The surface this binder covers, on a Rieske domain-containing protein from the Terrabacteria group, is a cluster of loops beside a short helix. It offers several nonpolar side chains, along with arginines and lysines.

Target sequence: MIEILAFPAALLAIGAGDAPFRPGLPLDELPPGALRRVTFGDQDVLLAHTSRGLAAVDDRCPHMAAPLSIGELDGCVVACPLHSGRFDLATGEPVQMPTTGGLWPDGRYEPVWTPPGREDKPDPPGKKTEARRLTRVRRFRYYPVRVTDGVVEVAVPG

The starting design is a 77-residue minibinder: QEDDYIVAYLSFAFKLGKAFLSIQRNGEEPVVYEFDLKKKSKKEIEKEAKKILKKAAKKYPGVKVIFVIYNFFLLNQ

Co-folded model of the target and the binder:
């Protein structure tokens, strides 16, 4: 039996609670540890088979909108492919801010940082510093997900 | 009360062949655009991104606009 990852009710995507379930992809195409993009109209959704069950969120990094579907999944933690940001699908929160920094969801400031084994990047005062002091990394928006007759379905408005 | 601002990021992910424009007003949910570097050059994407940003900013007279470009040649930078 496939489990569904519980998510904070406050993070339900607008309109998703009343939306019809739409077929996404066959369950056997979403093995444990997999990330897949499924598109419903103009809405790109990430389907994740986490260690604690299936999850569906917008397929964009909460920071700079890179698709999460081409990143990596470790348990419930999805890693953005560009900036080393790591986000917990069980809470909707960052657990490692992107290398470019910014504001945590609660408003705490995170400066630019360099991953281990990479050369330090310059961080002079200027537009990038001004930008990151104003940029909030937001929490995920979740879509209800279920499995019907071996198909992963997602409740997506519209 | 507080200043009205838009922060826009245009991020080129060369290894992925894509670029992403994120436009965030006052820390709210951003509007996001994807571009395909196989279909449009970096310069064409910059020009298009600037047009999109200018149009978005016209909705909010007096808004302060901050626009930055990131170039990512490797993943996990």
């Amino acid at each position: 039996m496939i489990e569904i990852l519980a998510f904070p009710a406050a993070l339900l995507a607008i309109g998703a609670g009343d939306a019809p379930f739409r077929p996404g992809l066959p369950l056997d195409e979403l093995p444990p540890g997999a990330l897949r993009r499924v598109t419903f109209g103009d809405q790109d959704v990430l389907l994740a088979h986490t260690s604690r069950g299936l999850a569906a969120v917008d397929d964009r990094c909460p920071h700079m909108a890179a698709p999460l579907s081409i990143g990596e999944l470790d348990g419930c933690v999805v890693a953005c492919p560009l900036h080393s940001g790591r986000f917990d699908l069980a809470t909707g929160e960052p657990v490692q801010m992107p290398t470019t920094g910014g504001l945590w969801p609660d408003g705490r400031y995170e400066p630019v940082w360099t991953p281990p084994g990479r050369e330090d990047k310059p961080d002079p005062p200027g537009k990038k510093t001004e930008a990151r002091r104003l940029t909030r990394v937001r929490r995920f928006r979740y879509y209800p997900v279920r499995v019907t007759d071996g198909v992963v379905e997602v409740a997506v408005p519209g | 009360q507080e200043d009205d601002y838009i922060v826009a990021y245009l991020s080129f992910a060369f290894k992925l062949g894509k670029a992403f424009l994120s436009i965030q007003r006052n820390g709210e949910e951003p509007v996001v655009y994807e571009f395909d570097l196989k279909k449009k050059s970096k310069k064409e994407i910059e020009k298009e991104a600037k047009k999109i940003l200018k149009k978005a900013a016209k909705k909010y007279p007096g808004v302060k606009v901050i626009f930055v470009i990131y170039n990512f040649f490797l993943l996990n930078q």

The binder's strands lie across the target's loop residues M64, A65, L82 and H83 and its helix residues K128, A131 and L134. Each step changes the running best, and changes carry forward only when the design improves. All structures and binding effects here come from computation and would take experiments to confirm.

Step 1 combines V7N on the first strand with Y70I on the fourth, and the modelled interface deteriorates sharply. Binder V7 normally rests on target A131 and L134, and binder Y70 on target M64, T100 and K128. The variant cannot be placed reliably, so its contacts are unknown. A polar amide facing nonpolar residues, the missing ring, or both could be responsible.

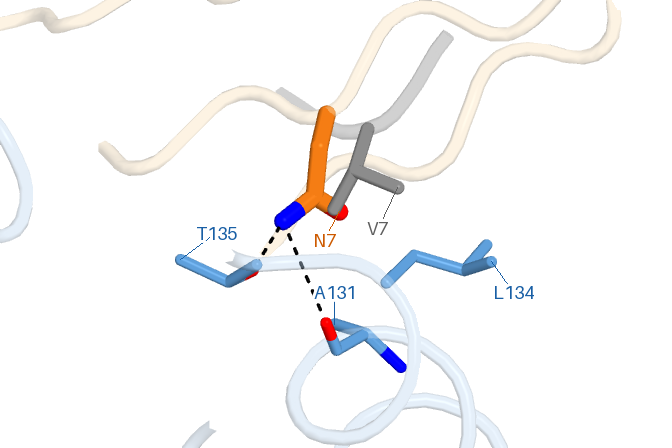
V7N near target A131, L134 and T135, with the old side chain gray, the new one orange and target residues blue. Dashes in these pictures mark polar contacts in a single prediction; the discussion ignores those that don't recur across predictions.

Step 2, F14P with Y70N, is predicted to bind much more weakly. Binder loop position 14 has no consistent target contact either way, while N70 only grazes target M64 and K128. Asparagine is probably too short to replace the ring, though the proline could also strain the binder's loop.

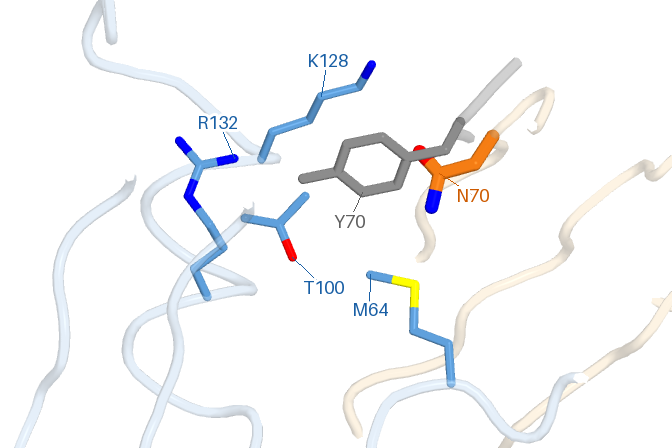
Y70N with target M64, T100, K128 and R132.

Step 3 puts V68W on the fourth strand, and the modelled interface deteriorates. Valine sits against target K127, K128 and A131, whereas tryptophan keeps the lysines and loses A131. The bulky ring likely cannot settle as closely against the helix.

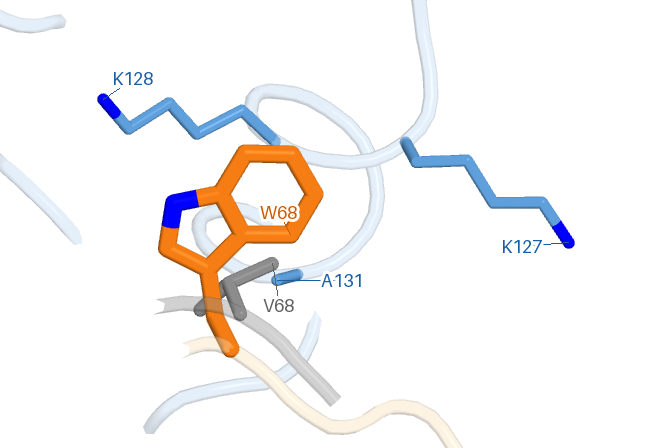
V68W beside target K127, K128 and A131.

In step 4, S11Y and L74E leave predicted binding about the same. On the first strand, binder S11 only brushes target M64; tyrosine hydrogen-bonds to that backbone and lies against target M64 and H83. However, binder Y70 loses target M64, and the glutamate in the binder's tail gives up leucine's faint contact with target R118. Gains and losses may cancel.

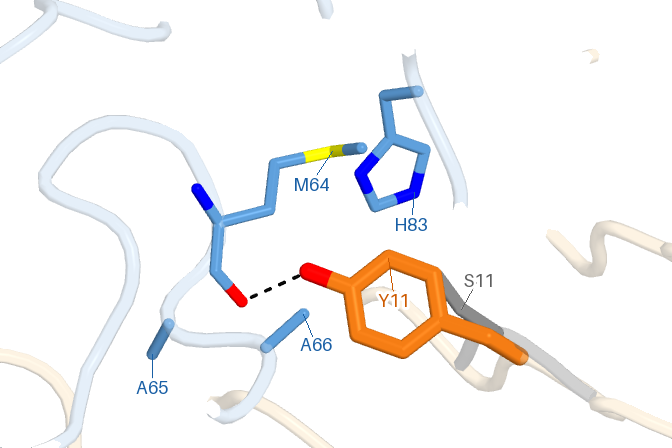
S11Y with target M64, A65, A66 and H83.

Step 5 makes Y70F alone, which is predicted to bind more weakly. The ring still meets target T100 and K128 but no longer M64. Only the hydroxyl has gone, which suggests that it helps position the ring or suits the polar surroundings.

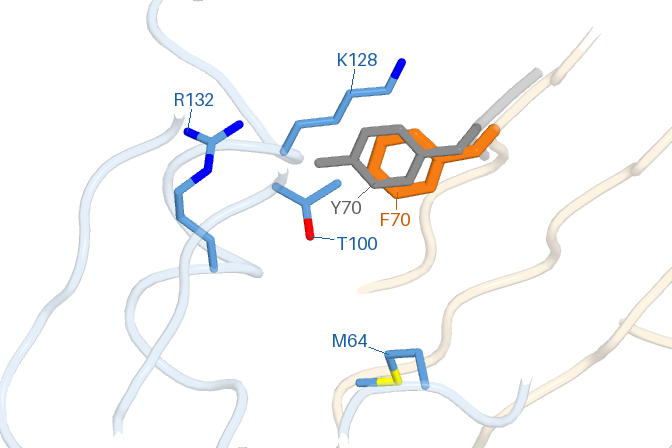
Y70F among target M64, T100, K128 and R132.

With Y9Q and F20I in step 6, the modelled interface holds about level. Glutamine on the first strand keeps tyrosine's contact with target M64 and hydrogen bond to T135, but loses A131. On the second strand, phenylalanine covers target A66, P67 and L82, while isoleucine covers A65 and A66. Each substitute seems to preserve enough of the old chemistry.

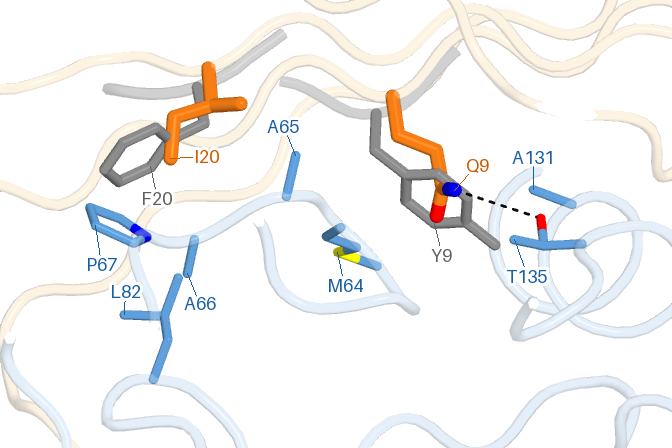
Y9Q and F20I with target M64, A65, A66, P67, L82, A131 and T135.

Step 7 changes the binder's terminal residue, Q77E, with little effect on predicted binding. Both versions hydrogen-bond to target L82, T99 and K121 through the binder's backbone, which probably explains why the side chain matters little.

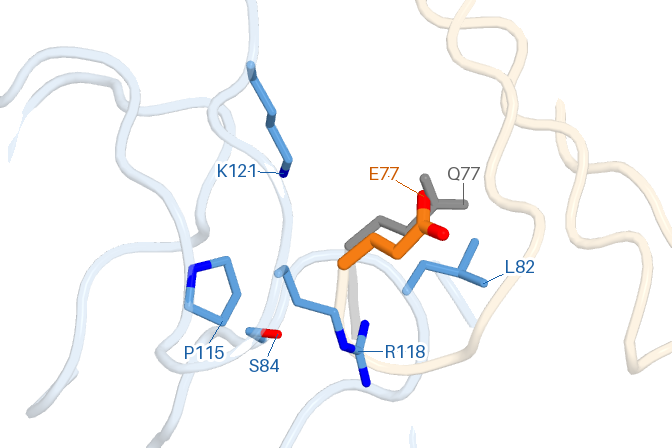
Q77E near target L82, R118 and K121.

Step 8 tries S22T on the second strand, and the modelled interface is essentially unchanged. Serine and threonine both lie against target M64, so this arrangement apparently has room for an extra methyl group.

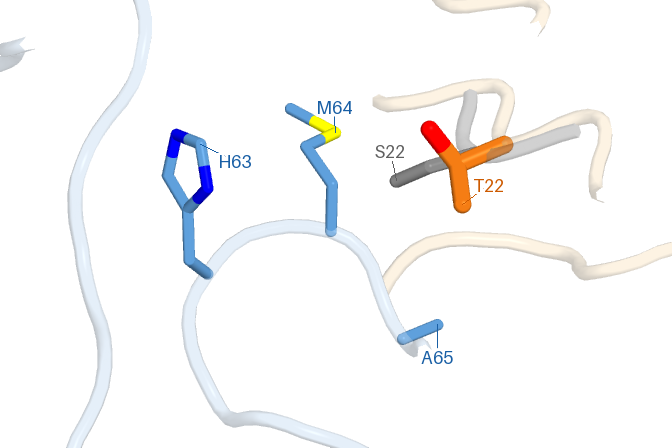
S22T beside target H63, M64 and A65.

Step 9 pairs Y5F on the first strand with V32L on the third, and the modelled interface improves. The changed residues keep their respective target partners, L134 and A65. Elsewhere, binder S11 gains a hydrogen bond to target H83, and binder S22 to the backbone of target M64. More hydrophobic side chains may seat the sheet better on these nonpolar spots, but neither change can be credited alone. Both enter the running best.

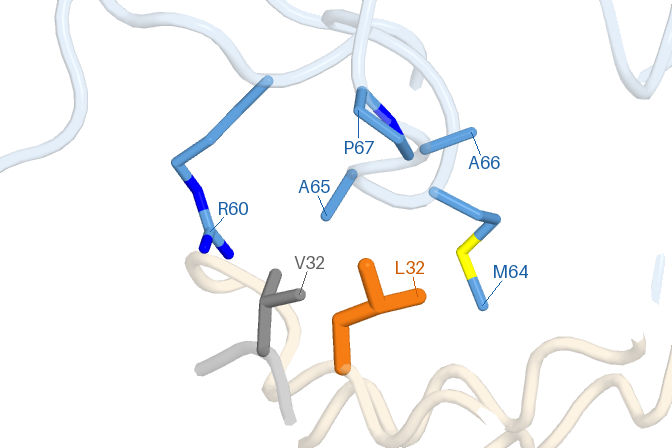
V32L with target M64, A65, A66 and P67.

Step 10 brings the loop changes P30F and N76L, and the design is predicted to bind far more weakly. Binder P30 nestles against target M64, A65 and R138, with a backbone hydrogen bond to R60; phenylalanine holds none of these. Binder position 76 goes from skimming target S84 and P115 to packing and backbone bonding with P81. Losing the proline looks the likelier cause, though it is not tested separately.

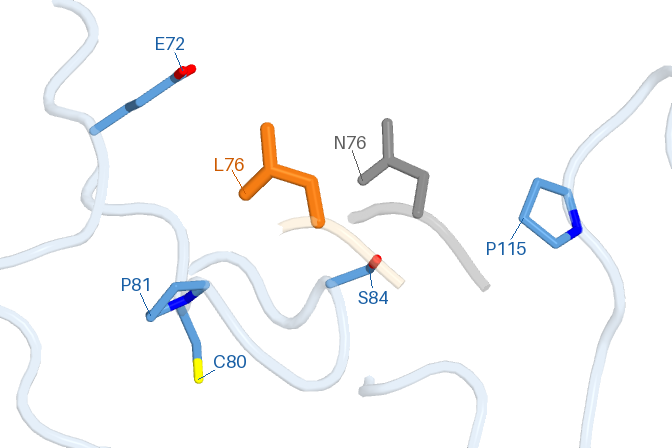
N76L near target P81, S84 and P115.

Step 11 applies S22T to the current running best, and the modelled interface deteriorates severely. Threonine keeps serine's packing and hydrogen bond with target M64, but binder Q24 and P30 lose that methionine, and binder S11 loses its bond to target H83. The methyl tolerated in step 8 may now disturb how its neighbours sit.

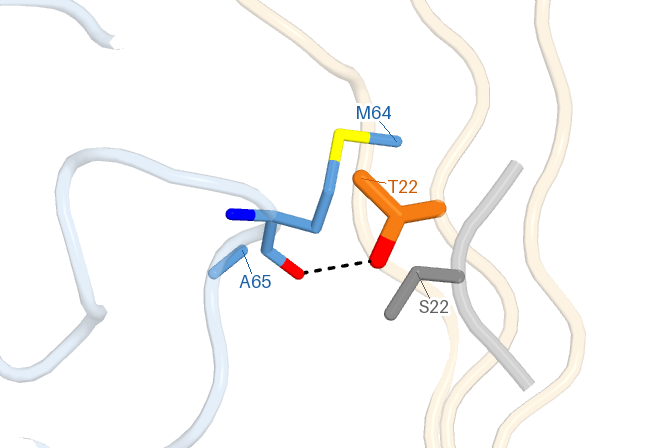
S22T next to target M64 and A65.

Step 12 alters the tail with L74I and N76V, and predicted binding stays much the same. Either residue at binder position 74 only grazes target R118. Valine firms up asparagine's faint contact with target S84 and adds a backbone hydrogen bond there, to no evident benefit.

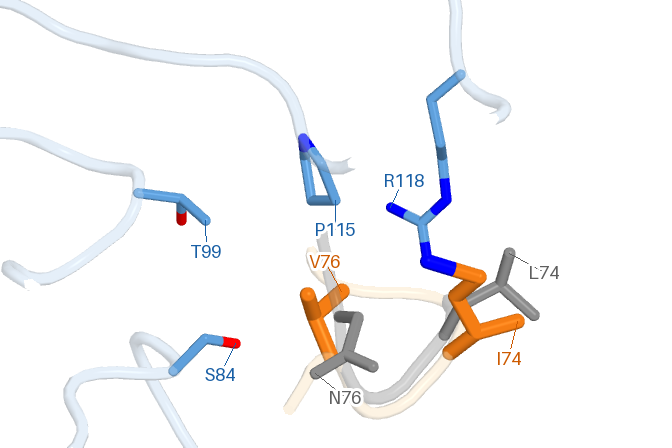
N76V and L74I with target S84, T99, P115 and R118.

After P30I and Y70V in step 13, the modelled interface deteriorates greatly. Neither new residue keeps a steady hold on the target. Gone are the proline's contacts around target R60 and M64, along with the tyrosine's packing on target T100 and K128 and the hydrogen bond it makes to R132 in the running best. Either loss could be costly.

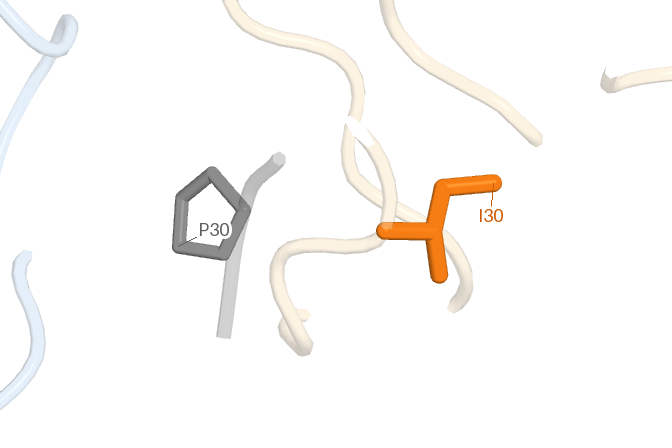
P30I, with the old binder laid onto the new pose and no target residue close enough to draw.

Step 14 is S11N, and the design is predicted to bind about as tightly as before. Serine touches target L82 and hydrogen-bonds to H83, while asparagine bonds to the backbone of target M64 and A65. This looks like an even trade of polar partners.

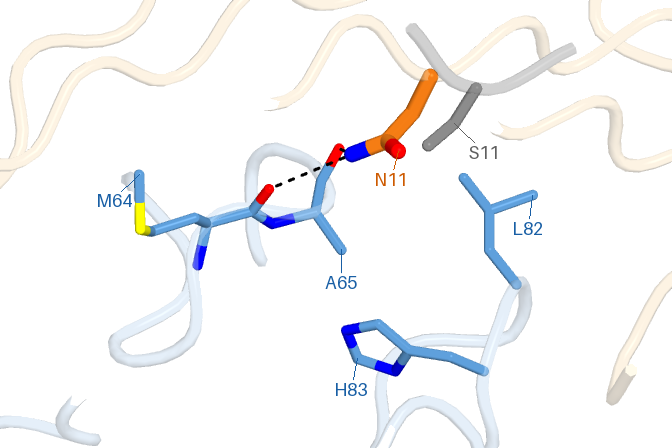
S11N among target M64, A65, L82 and H83.

Step 15 places G27D in the loop after the second strand, and the design is predicted to bind more tightly. Glycine hardly reaches target R138, but now the backbones of binder D27 and E28 both hydrogen-bond to it, and binder E29 gains a salt bridge with target R141. Aspartate forms no salt bridge itself, so it may work by restricting the loop and adding negative charge near the arginines. G27D joins the running best.

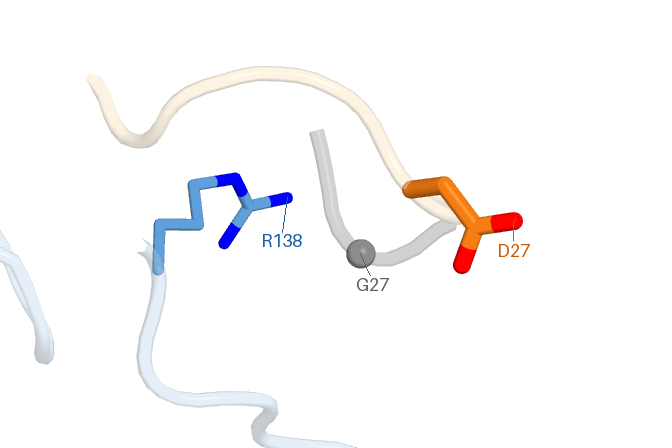
G27D beside target R138.

Step 16 combines S11N with F72L on the fourth strand, and the modelled interface deteriorates. Asparagine retains serine's contacts with target L82 and H83, and leucine keeps phenylalanine's contact with H83 while adding L82. These local contacts do not explain the result, although farther away binder E29 loses its salt bridge with target R138.

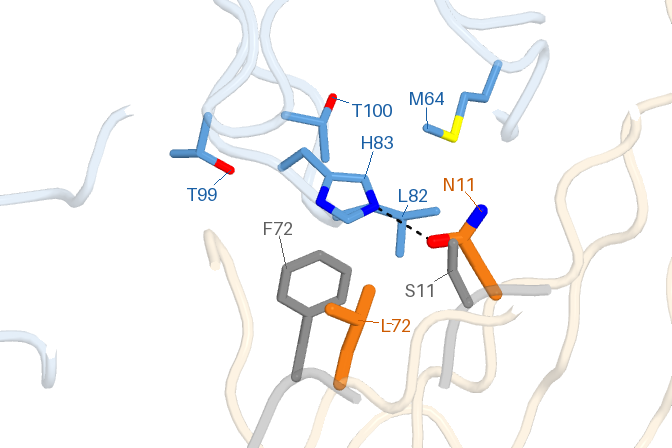
S11N and F72L with target M64, L82 and H83.

In step 17, S22T on the design carrying D27 is predicted to bind more weakly. Its contacts with target M64 again match serine's. The cost may be indirect, since binder E29 loses its salt bridge with target R138 and binder L32 leaves target A66.

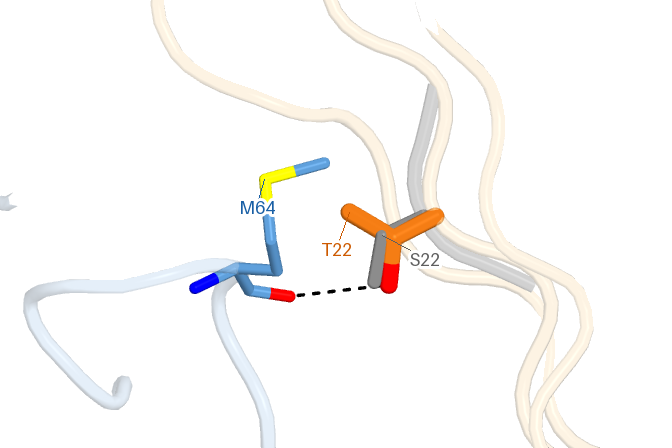
S22T against target M64.

Step 18 makes V7I and S11N, and the modelled interface deteriorates. Isoleucine keeps target L134 but loses valine's contact with A131, perhaps because it is too large to tuck in. Asparagine exchanges target L82 and H83 for a hydrogen bond to the M64 backbone. Either change could contribute.

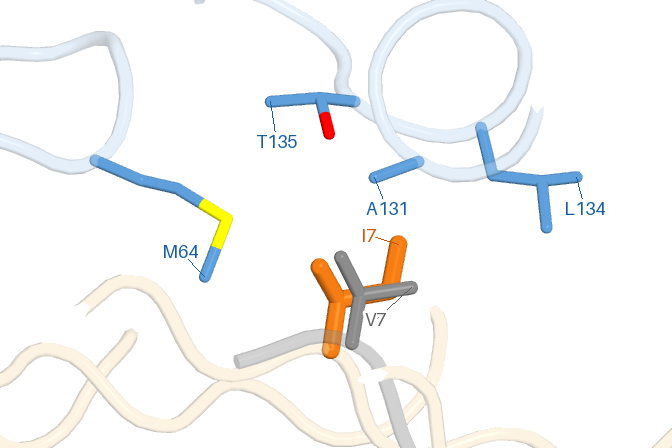
V7I near target A131, L134 and T135.

Step 19 takes S11N by itself, and the design is predicted to bind more weakly. Asparagine rests on target M64 instead of engaging L82 and H83, and binder S22 loses both its packing and its hydrogen bond with that methionine. The longer side chain may compete with its neighbour here, although it is tolerated in step 14. It could therefore account for steps 16 and 18 without any harm from F72L or V7I.

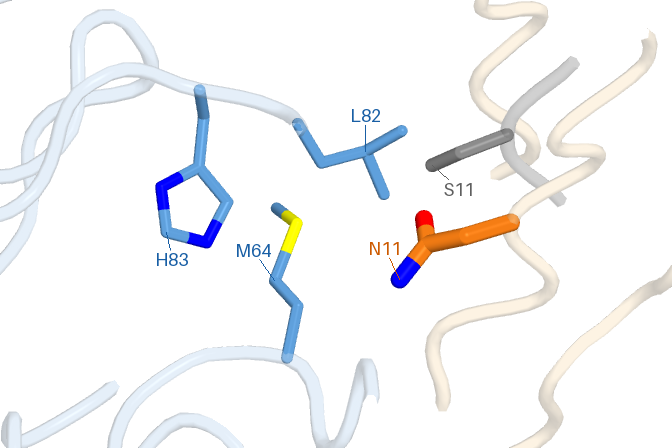
S11N with target M64, L82 and H83.

The best design overall carries Y5F, V32L and G27D, and is predicted to bind much more tightly than the start, with a confidently modelled interface.

Its sequence is: QEDDFIVAYLSFAFKLGKAFLSIQRNDEEPVLYEFDLKKKSKKEIEKEAKKILKKAAKKYPGVKVIFVIYNFFLLNQ

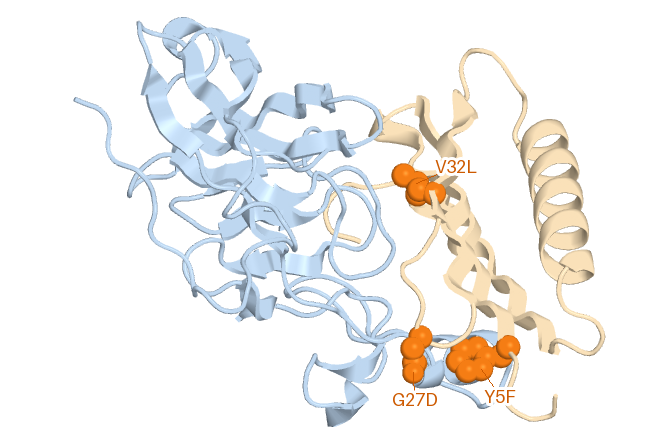
The whole final complex, with the target pale blue, the binder pale orange and the side chains changed by Y5F, G27D and V32L as orange spheres.

Against this target, the predictions favor a sheet with closely fitted nonpolar side chains. Binder F5, V7, I66 and V68 cover the target helix around A131 and L134, while binder F20, L32 and F72 cover the loops around target A65, L82 and H83. Binder position 70 does best with tyrosine, facing target T100 and K128. Polar groups complete the fit: tyrosine, or possibly glutamine, at binder position 9 for target T135, and small serines at binder positions 11 and 22 for target H83 and the M64 backbone.

Opposite target R60, R138 and R141, the predictions favor an acidic binder loop, D27, E28 and E29 followed by P30, offering both backbone hydrogen bonds and salt bridges. The binder's tail attaches largely through its backbone and accepts several substitutions. The binder changes to avoid are tryptophan at 68, replacing Y70, probably replacing P30, and enlarging either serine once the surrounding hydrogen bonds and acidic loop are in place.